User: The target is the Dictyostelium discoideum probable DNA replication complex GINS protein PSF1: MFTKTAIELIKELRGTDSIPHYNDTSIKATIDEMIALYEDLIKTITEHKEQKKEPFYLQHAITFHNSINRDKRCILAYLNERLNRIKEYRWSSGQSLLPDQLKERLSQNEIQFFSEYDKILTEYNSKVGLDLTIDPQPPKELYIEVRVIKELGEVVLNSGCTVNLNLNTTHFLKRSDITNLVKNGSLEHII

The starting antibody Fv is: VH: QVQLVQSGAEVKKPGASVKVSCKAFGYTFTGYYMHWVRQAPGQGLEWVGWIYPNSGGTKYAQKFQGRVTMTRDTSISTAYMELSRLRSDDTAVYYCARWVYSYKNTGFYFDYWGQGTMVTVSS VL: DIQMTQSPSSVSASVGDRVTIACRASQSIGNYLNWYQQRPGKAPQLLIYKASSLESGVPSRFSGSGSGTDFTLTINSLQPEDFATYYCQQYYSFPWTFGGGTKLEIK

Structure prediction before any mutation:
Amino acid sequence: MFTKTAIELIKELRGTDSIPHYNDTSIKATIDEMIALYEDLIKTITEHKEQKKEPFYLQHAITFHNSINRDKRCILAYLNERLNRIKEYRWSSGQSLLPDQLKERLSQNEIQFFSEYDKILTEYNSKVGLDLTIDPQPPKELYIEVRVIKELGEVVLNSGCTVNLNLNTTHFLKRSDITNLVKNGSLEHII
Amino acid sequence: QVQLVQSGAEVKKPGASVKVSCKAFGYTFTGYYMHWVRQAPGQGLEWVGWIYPNSGGTKYAQKFQGRVTMTRDTSISTAYMELSRLRSDDTAVYYCARWVYSYKNTGFYFDYWGQGTMVTVSS
Amino acid sequence: DIQMTQSPSSVSASVGDRVTIACRASQSIGNYLNWYQQRPGKAPQLLIYKASSLESGVPSRFSGSGSGTDFTLTINSLQPEDFATYYCQQYYSFPWTFGGGTKLEIK
């Protein structure tokens, strides 16, 4: 049965709300399956051209093609969700540092991604502070960094997103979603 | 309800070995790191190492490297710590503790501890 | 290894007092610091994680602050059940290390 290993990668993520260990073994196995399916697809096409028409040739080719695409989609979904959780960690932790136990769960590429993501955020926060000081016009993208002054818990924003605004945490949010919370003193704008 | 139940107190002579068990209840044993922390009488806490029950992977504090072995039996949800070549300064209460990562809170901490196992090393 | 230095080693205080306990790391650990409470004969229990976040069920009279190398635990208006030993713990780099503890006693 094709794509079984790829589906198990997705089930691993669904089974936890943390960042599990990077599953290098299953990723490699899924890639090996994709390569084997591609070779079978080429063989099927070649045999159709060089021999009499085989019944169900098209059905076999479609099966291989769909299985390759499913494996591809599963790997990309797995990797993308892991990157999303790494980004969420950077936002929620407020730290440029990865603790050792989290590093042990990540691939080398994922550790490098965190480092580069942190550099982008640090540079952006510096530019937003400088831009707000020098240019009185609000930026076209109206995200601001805020600190939670009053415990708010789960809040549904005007955009429909749900955020957890715990006391003394910092967040990067659309100004239009939180204008009233800043005005009433629940959030403090950080420049 | 999460509970960690450890084996009973042990008295050993210098040079012997001790194996302490920690049986887990009320959660998926293979989904969490299990750490071992010891406390000598009247002293503070000292980290010994961890085991990840899913893989059996371990990491030990350098002080214990070569003397400690951590294992587990996933069929009975039990972790083990074996300390060899015991010395009088190994006399301590040994705790197992579940280590949690909550990515939503971005917190890492020990949320549940065993009751502790007193290991006494005396000549 | 990261050394965690805790002071004072003991404090004598009365119910209703405010107590501050300090913890210093030998290098920057960001906010990767926990506080635990240990009553005599019992295992430690988590009070504060991530330097300043209260664990569920912990009274609001407990608070933590600090980042980098210097951290504090503050207990406002001490209660009889707060007389215990308190430990800080870093989780930035293996091995995990704890402070030497602060014993809080009834005056």
């Amino acid at each position: 049965m094709f794509t079984k290993t790829a589906i198990e990668l997705i089930k691993e993520l669904r089974g936890t709300d943390s960042i599990p260990h990077y599953n290098d073994t299953s990723i490699k196995a899924t890639i090996d399956e994709m390569i084997a399916l591609y070779e079978d697809l080429i063989k099927t096409i070649t045999e159709h051209k060089e021999q009499k028409k085989e019944p169900f040739y098209l059905q076999h080719a479609i099966t291989f093609h769909n299985s390759i695409n499913r494996d591809k989609r599963c790997i990309l979904a797995y990797l993308n969700e892991r990157l999303n959780r790494i980004k969420e960690y950077r936002w929620s932790s407020g730290q440029s540092l990865l603790p050792d136990q989290l590093k042990e769960r990540l691939s080398q590429n994922e550790i490098q991604f965190f480092s580069e993501y942190d550099k982008i955020l640090t540079e952006y926060n510096s530019k937003v502070g400088l831009d707000l000081t020098i240019d009185p016009q609000p930026p076209k993208e109206l995200y601001i960094e805020v600190r939670v002054i009053k415990e708010l818990g789960e809040v549904v924003l005007n955009s429909g997103c749900t955020v957890n605004l715990n006391l003394n945490t910092t967040h990067f949010l659309k100004r239009s979603d939180i204008t009233n919370l800043v005005k009433n003193g629940s959030l403090e704008h950080i420049i | 309800q999460v509970q960690l139940v450890q084996s009973g107190a042990e008295v050993k002579k210098p040079g012997a070995s001790v194996k302490v068990s920690c049986k887990a209840f009320g959660y998926t044993f293979t989904g969490y790191y299990m750490h071992w922390v010891r406390q000598a009488p009247g002293q503070g806490l000292e980290w010994v190492g961890w085991i990840y029950p899913n893989s059996g992977g371990t990491k030990y504090a350098q002080k214990f490297q070569g003397r400690v072995t951590m294992t587990r039996d996933t069929s009975i949800s039990t972790a083990y710590m074996e300390l060899s070549r015991l010395r009088s300064d190994d006399t301590a209460v040994y705790y197992c503790a579940r280590w949690v990562y909550s990515y939503k809170n971005t917190g890492f901490y020990f949320d549940y501890w065993g009751q502790g196992t007193m290991v006494t090393v005396s000549s | 290894d990261i050394q965690m230095t805790q002071s004072p080693s003991s404090v004598s205080a009365s119910v209703g007092d405010r107590v501050t306990i300090a913890c210093r790391a030998s290098q920057s650990i960001g906010n990767y610091l926990n506080w635990y409470q240990q009553r005599p004969g019992k295992a430690p229990q988590l009070l504060i994680y991530k330097a300043s976040s209260l664990e569920s069920g912990v009274p609001s009279r407990f608070s933590g602050s600090g980042s980098g190398t210097d951290f504090t635990l503050t207990i406002n208006s001490l209660q009889p059940e707060d007389f215990a030993t308190y430990y800080c713990q870093q989780y930035y780099s293996f091995p995990w290390t704890f402070g030497g503890g602060t014993k809080l006693e009834i005056k």

Where does it sit on the target?

Model: It covers a target loop from Asp17 to His21 and a stretch of helices and loop from Arg85 to Arg105. Antibody residues are marked HC or LC, for heavy or light chain, and unmarked residues are the target's. Numbering is sequential along each chain. All structures and binding outcomes here are computed predictions, and none is measured.

User: Round one is HC Tyr33Ser. What happens?

Model: HC Tyr33, in CDR-H1, hydrogen-bonds to His21 and rests against Gln101. The substitution is predicted to be neutral, so the starting design remains the baseline. Serine only grazes Gln101, while hydrogen bonds appear from HC Ser102 to Asp17 and HC Tyr103 to Arg85, perhaps offsetting the loss.

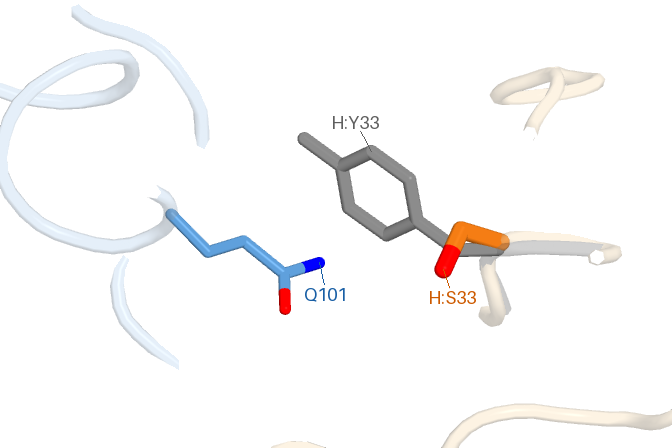
HC Tyr33Ser is shown near Gln101, with the old binder overlaid on the new pose, the old side chain gray, the new one orange and the target blue. Dashes in these pictures mark polar contacts in a single prediction; some don't hold up in repeat predictions, and the text doesn't count them.

User: What about LC Phe94His?

Model: LC Phe94, in CDR-L3, touches Asp100, Gln101 and Glu104, and its backbone hydrogen-bonds to Asp100. By the model, the variant is about as likely to bind, and the baseline stays. Histidine keeps the Asp100 contacts, loses Gln101 and hydrogen-bonds to Glu104, apparently an even trade of packing for a polar bond.

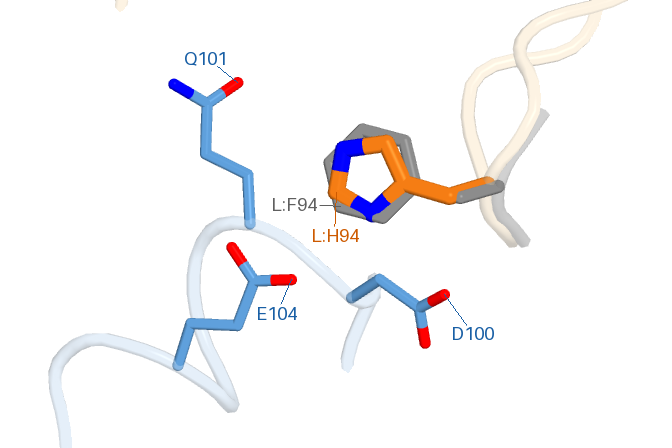
LC Phe94His is shown with Asp100, Gln101 and Glu104.

User: How does HC Trp99Gln fare?

Model: HC Trp99, in CDR-H3, lies against Gln101 and hydrogen-bonds to it. This substitution is predicted to be strongly beneficial and enters the baseline.

Glutamine keeps both interactions. HC Ser102 and the HC Tyr103 backbone now bond to the backbone of Asp17, HC Phe108 exchanges Tyr89 for Gln101, and LC Trp96 leaves Gln101. A slimmer side chain may supply the same hydrogen bond while giving the loop room to settle.

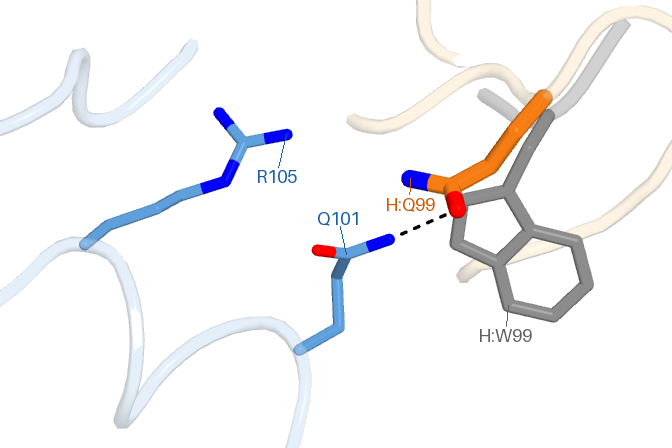
HC Trp99Gln is shown with Gln101 and Arg105.

User: What does HC Tyr101Asn do?

Model: HC Tyr101, also in CDR-H3, spans Ser18, Ile19, Tyr89, Leu102 and Arg105. Replacing it with asparagine is predicted to be neutral, leaving the baseline unchanged. Asparagine just brushes Ser18, and HC Tyr52 loses His21, though LC Phe94 regains Glu104. The ring's broad contact seems to contribute less than its extent suggests.

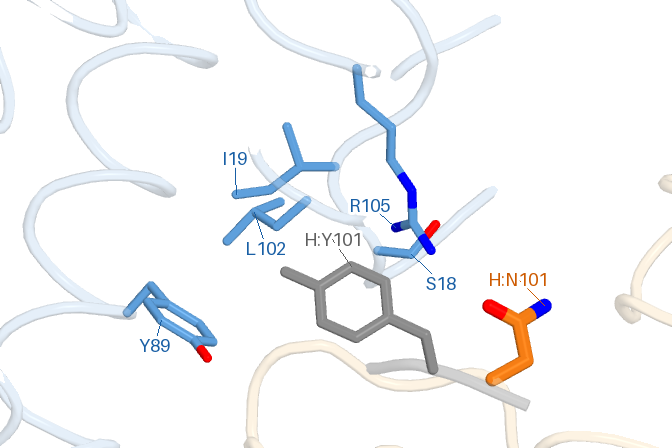
HC Tyr101Asn appears among Ser18, Ile19, Tyr89, Leu102 and Arg105.

User: And HC Tyr101Met?

Model: This replaces the same tyrosine, between the Ser18 loop and Arg105. The design is no more or less likely to bind, by the model, so tyrosine stays. Methionine retains the ring's partners except Arg105. HC Lys104 gains a salt bridge to Asp17 as the loop's hydrogen bonds to that backbone disappear. A flexible hydrophobic chain appears to be an adequate stand-in.

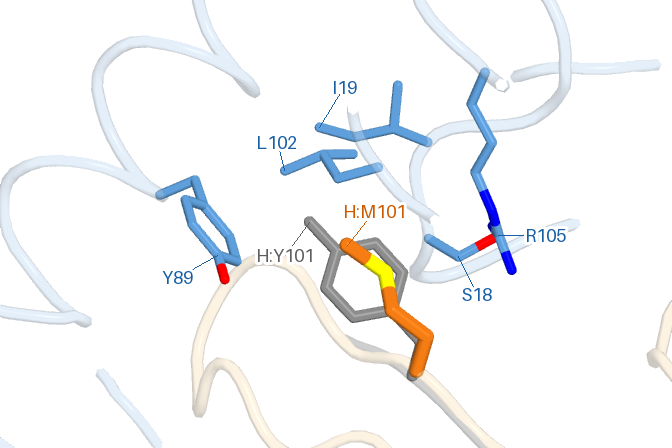
HC Tyr101Met appears among Ser18, Ile19, Tyr89, Leu102 and Arg105, with the old binder overlaid on the new pose.

User: What comes of LC Phe94Arg?

Model: In the baseline, LC Phe94 contacts Asp100 and Gln101 and makes its backbone bond to Asp100. Arginine is predicted to be strongly deleterious and is not kept.

It preserves the backbone bond and forms a salt bridge with Glu104, but the ring's packing goes, as does the salt bridge from HC Lys59 to Glu104. Arginine probably displaces an existing partner, which the histidine variant does not do. A new salt bridge need not be a net gain.

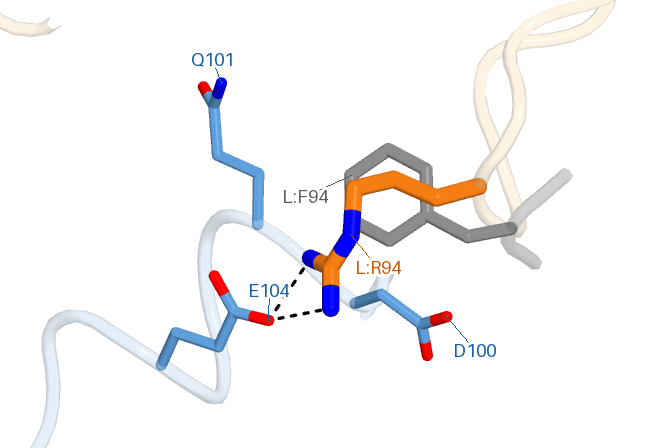
LC Phe94Arg is drawn beside Asp100, Gln101 and Glu104.

User: What about HC Tyr101Asp?

Model: The tyrosine still touches Ser18, Ile19, Tyr89, Leu102 and Arg105. With aspartate the design is more likely to bind, by the model, and the substitution joins HC Trp99Gln in the baseline.

Aspartate keeps contact with Ser18 and forms a salt bridge with Arg105, which also gains a hydrogen bond with HC Tyr33. Since methionine and the similarly sized asparagine are both neutral, the negative charge is the likely advantage.

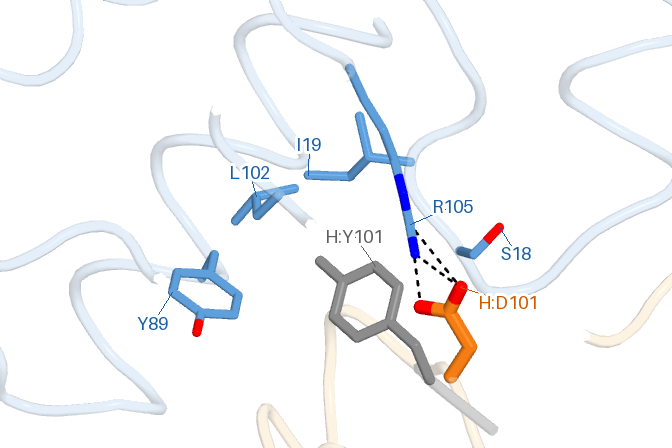
HC Tyr101Asp is drawn with Ser18, Ile19, Tyr89, Leu102 and Arg105.

User: This round pairs HC Tyr103Trp with HC Thr106Ile. What is the result?

Model: Both lie in CDR-H3. HC Tyr103 touches Asp17, Ser18, Ile19, Arg85 and Glu88 and shares a backbone hydrogen bond with Asp17. HC Thr106 sits against Tyr89, Ser92 and Ser93. The pair is predicted to be deleterious, so the baseline holds.

Tryptophan reaches Tyr89 and Leu102 but gives up Glu88 and the backbone bond, while isoleucine keeps threonine's partners. HC Phe108 loses Pro99 and Gln101, and HC Lys104 pairs with Glu88 but nears the like-charged Lys140. Added bulk may distort the loop, though neither substitution can be blamed alone.

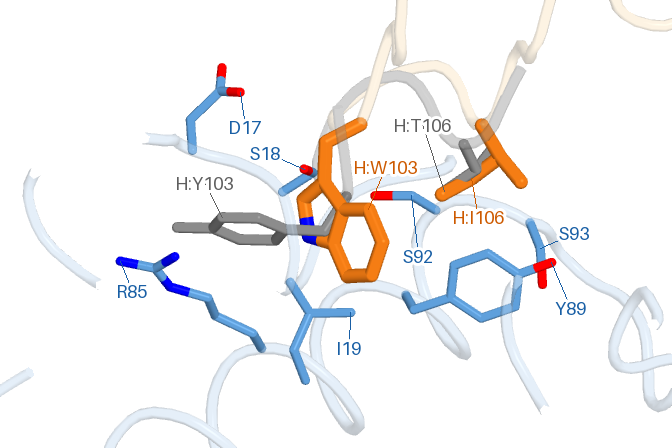
HC Tyr103Trp and HC Thr106Ile are shown with Asp17, Ser18, Ile19, Arg85, Tyr89, Ser92 and Ser93.

User: And HC Thr106Phe with LC Tyr92Leu?

Model: HC Thr106 meets Tyr89, Ser92 and Ser93 as before. LC Tyr92, in CDR-L3, lies against Leu97 and Pro99 and bonds to Asp100 backbone to backbone. Together the substitutions are predicted to be neutral, and neither is carried forward.

Phenylalanine only skims Tyr89 and Ser92, while leucine retains Leu97 and the backbone bond. LC Ser93 loses its hydrogen bond to Asp100, but HC Asp101 gains one to Ser18, so gains and losses may cancel.

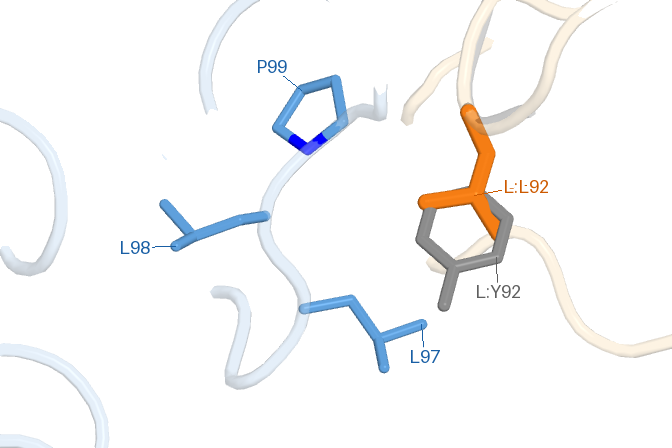
LC Tyr92Leu is shown with Leu97, Leu98 and Pro99, with the old binder overlaid on the new pose.

User: How about HC Thr106Glu with LC Tyr92Asn?

Model: The threonine again starts against Tyr89, Ser92 and Ser93, and the tyrosine against Leu97 and Pro99. By the model, this variant is less likely to bind, and it is dropped.

Glutamate finds no stable partner, and asparagine keeps only the backbone bond to Asp100. LC Lys50 leaves Ser92 for a salt bridge with Asp135. Losing the packing at both substituted positions plausibly explains the result, but their shares cannot be separated.

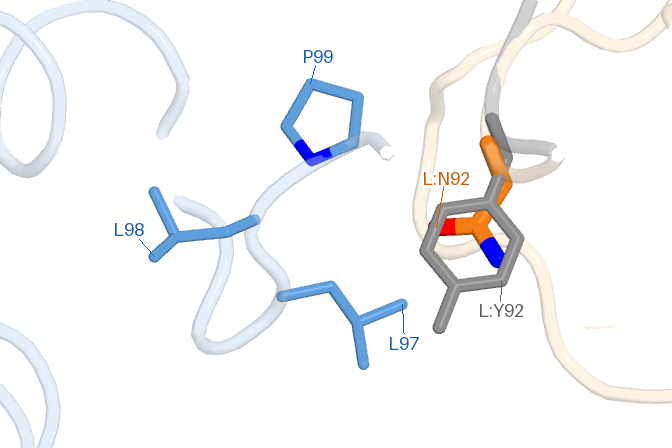
LC Tyr92Asn appears beside Leu97, Leu98 and Pro99.

User: What does HC Thr106Ala do?

Model: Here the threonine facing Tyr89, Ser92 and Ser93 changes alone. The substitution is predicted to be beneficial and is added to the baseline.

Alanine reaches the same residues. HC Asp101 gains a hydrogen bond to Ser18, HC Lys104 forms a salt bridge with Asp17, and a backbone bond to Ser92 passes from HC Lys104 to HC Tyr103. A methyl group seems sufficient here and may let the loop sit more comfortably.

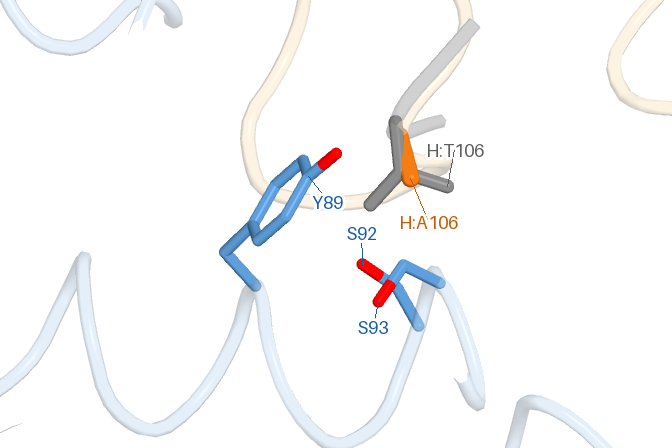
HC Thr106Ala is drawn with Tyr89, Ser92 and Ser93.

User: What happens in the round with LC Lys50His and LC Ser93Arg?

Model: LC Lys50, in CDR-L2, hydrogen-bonds to the backbone of Ser92, and LC Ser93, in CDR-L3, hydrogen-bonds to Asp100. The combination is predicted to be slightly deleterious and is not adopted.

Histidine touches the target's Ser93 and bonds to its backbone, while arginine forms a salt bridge with Asp100. However, LC Asn31 loses its bond to that same backbone, HC Asp101 its bond to Ser18, and HC Lys104 its bridge to Asp17. These losses may narrowly outweigh the gains, though neither substitution is isolated.

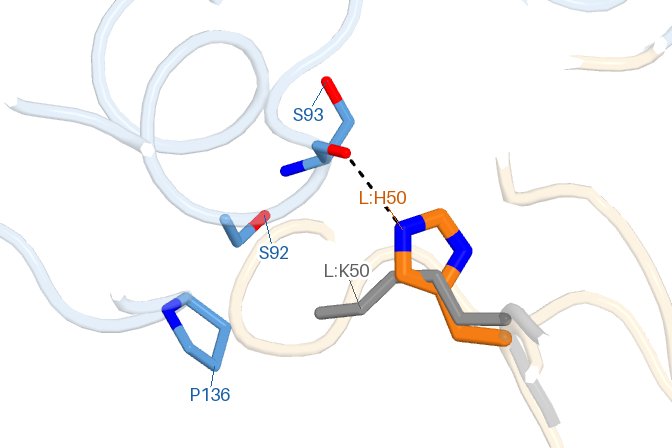
LC Lys50His is shown with the target's Ser92, Ser93 and Pro136.

User: And LC Tyr32Ile?

Model: LC Tyr32, in CDR-L1, contacts Tyr89, Gln95, Leu97 and Pro99, with hydrogen bonds to Tyr89 and the Leu97 backbone. The model makes binding about equally likely, so the baseline stands.

Isoleucine keeps Gln95, Leu97 and Pro99 but neither hydrogen bond. HC Phe108 loses Tyr89 and Pro99, while framework residues LC Thr5 and LC Ser7 meet Phe172 and His171. The contacts do not clearly explain why the losses cost so little.

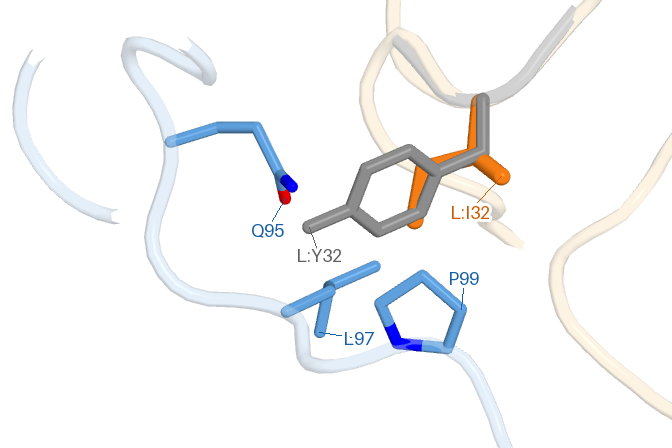
LC Tyr32Ile appears with Gln95, Leu97 and Pro99, with the old binder overlaid on the new pose.

User: How does LC Lys50Leu fare?

Model: This removes the lysine bonded to the Ser92 backbone. It is predicted to be neutral and is not retained. Leucine rests against the target's Ser93 with no other contact changing, which suggests the lysine's charge and hydrogen bond are dispensable.

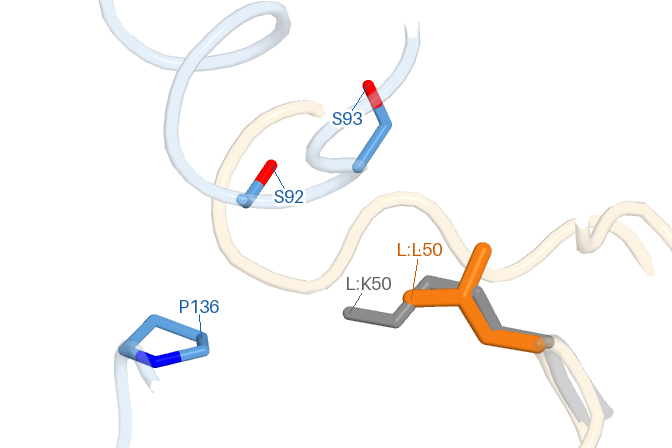
LC Lys50Leu is drawn beside the target's Ser92, Ser93 and Pro136.

User: Which design ranks highest overall?

Model: The one carrying HC Trp99Gln, HC Tyr101Asp and HC Thr106Ala. By the model, it is far more likely to bind than the start, and its interface is confidently predicted.

Its sequence is: VH: QVQLVQSGAEVKKPGASVKVSCKAFGYTFTGYYMHWVRQAPGQGLEWVGWIYPNSGGTKYAQKFQGRVTMTRDTSISTAYMELSRLRSDDTAVYYCARQVDSYKNAGFYFDYWGQGTMVTVSS VL: DIQMTQSPSSVSASVGDRVTIACRASQSIGNYLNWYQQRPGKAPQLLIYKASSLESGVPSRFSGSGSGTDFTLTINSLQPEDFATYYCQQYYSFPWTFGGGTKLEIK

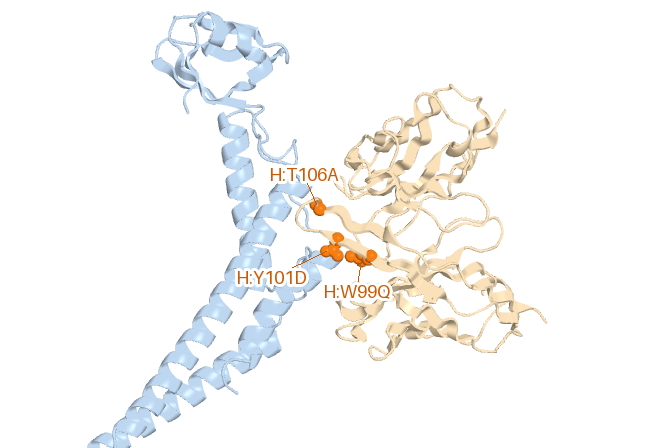
The whole final complex is shown with the target pale blue, the binder pale orange and the side chains that differ from the start as orange spheres.

User: What does this target want from a binder?

Model: The predictions favor a CDR-H3 with glutamine at HC 99 to hydrogen-bond with Gln101, aspartate at HC 101 to pair with Arg105, and a small alanine at HC 106 against Tyr89, Ser92 and Ser93. Around them, HC Tyr103 holds the Asp17 loop, HC Lys59 pairs with Glu104, LC Tyr32 and LC Tyr92 cover Leu97 and Pro99, and the CDR-L3 backbone bonds to Asp100.

They tolerate serine at HC 33, isoleucine at LC 32, leucine at LC 50 and histidine at LC 94, each taken singly. They weigh most heavily against arginine at LC 94, where it appears to compete for Glu104. On the less direct evidence of paired substitutions, they also disfavor added bulk at HC 103 and HC 106 together, polar replacements that shed the packing at both HC 106 and LC 92, and, slightly, histidine at LC 50 with arginine at LC 93.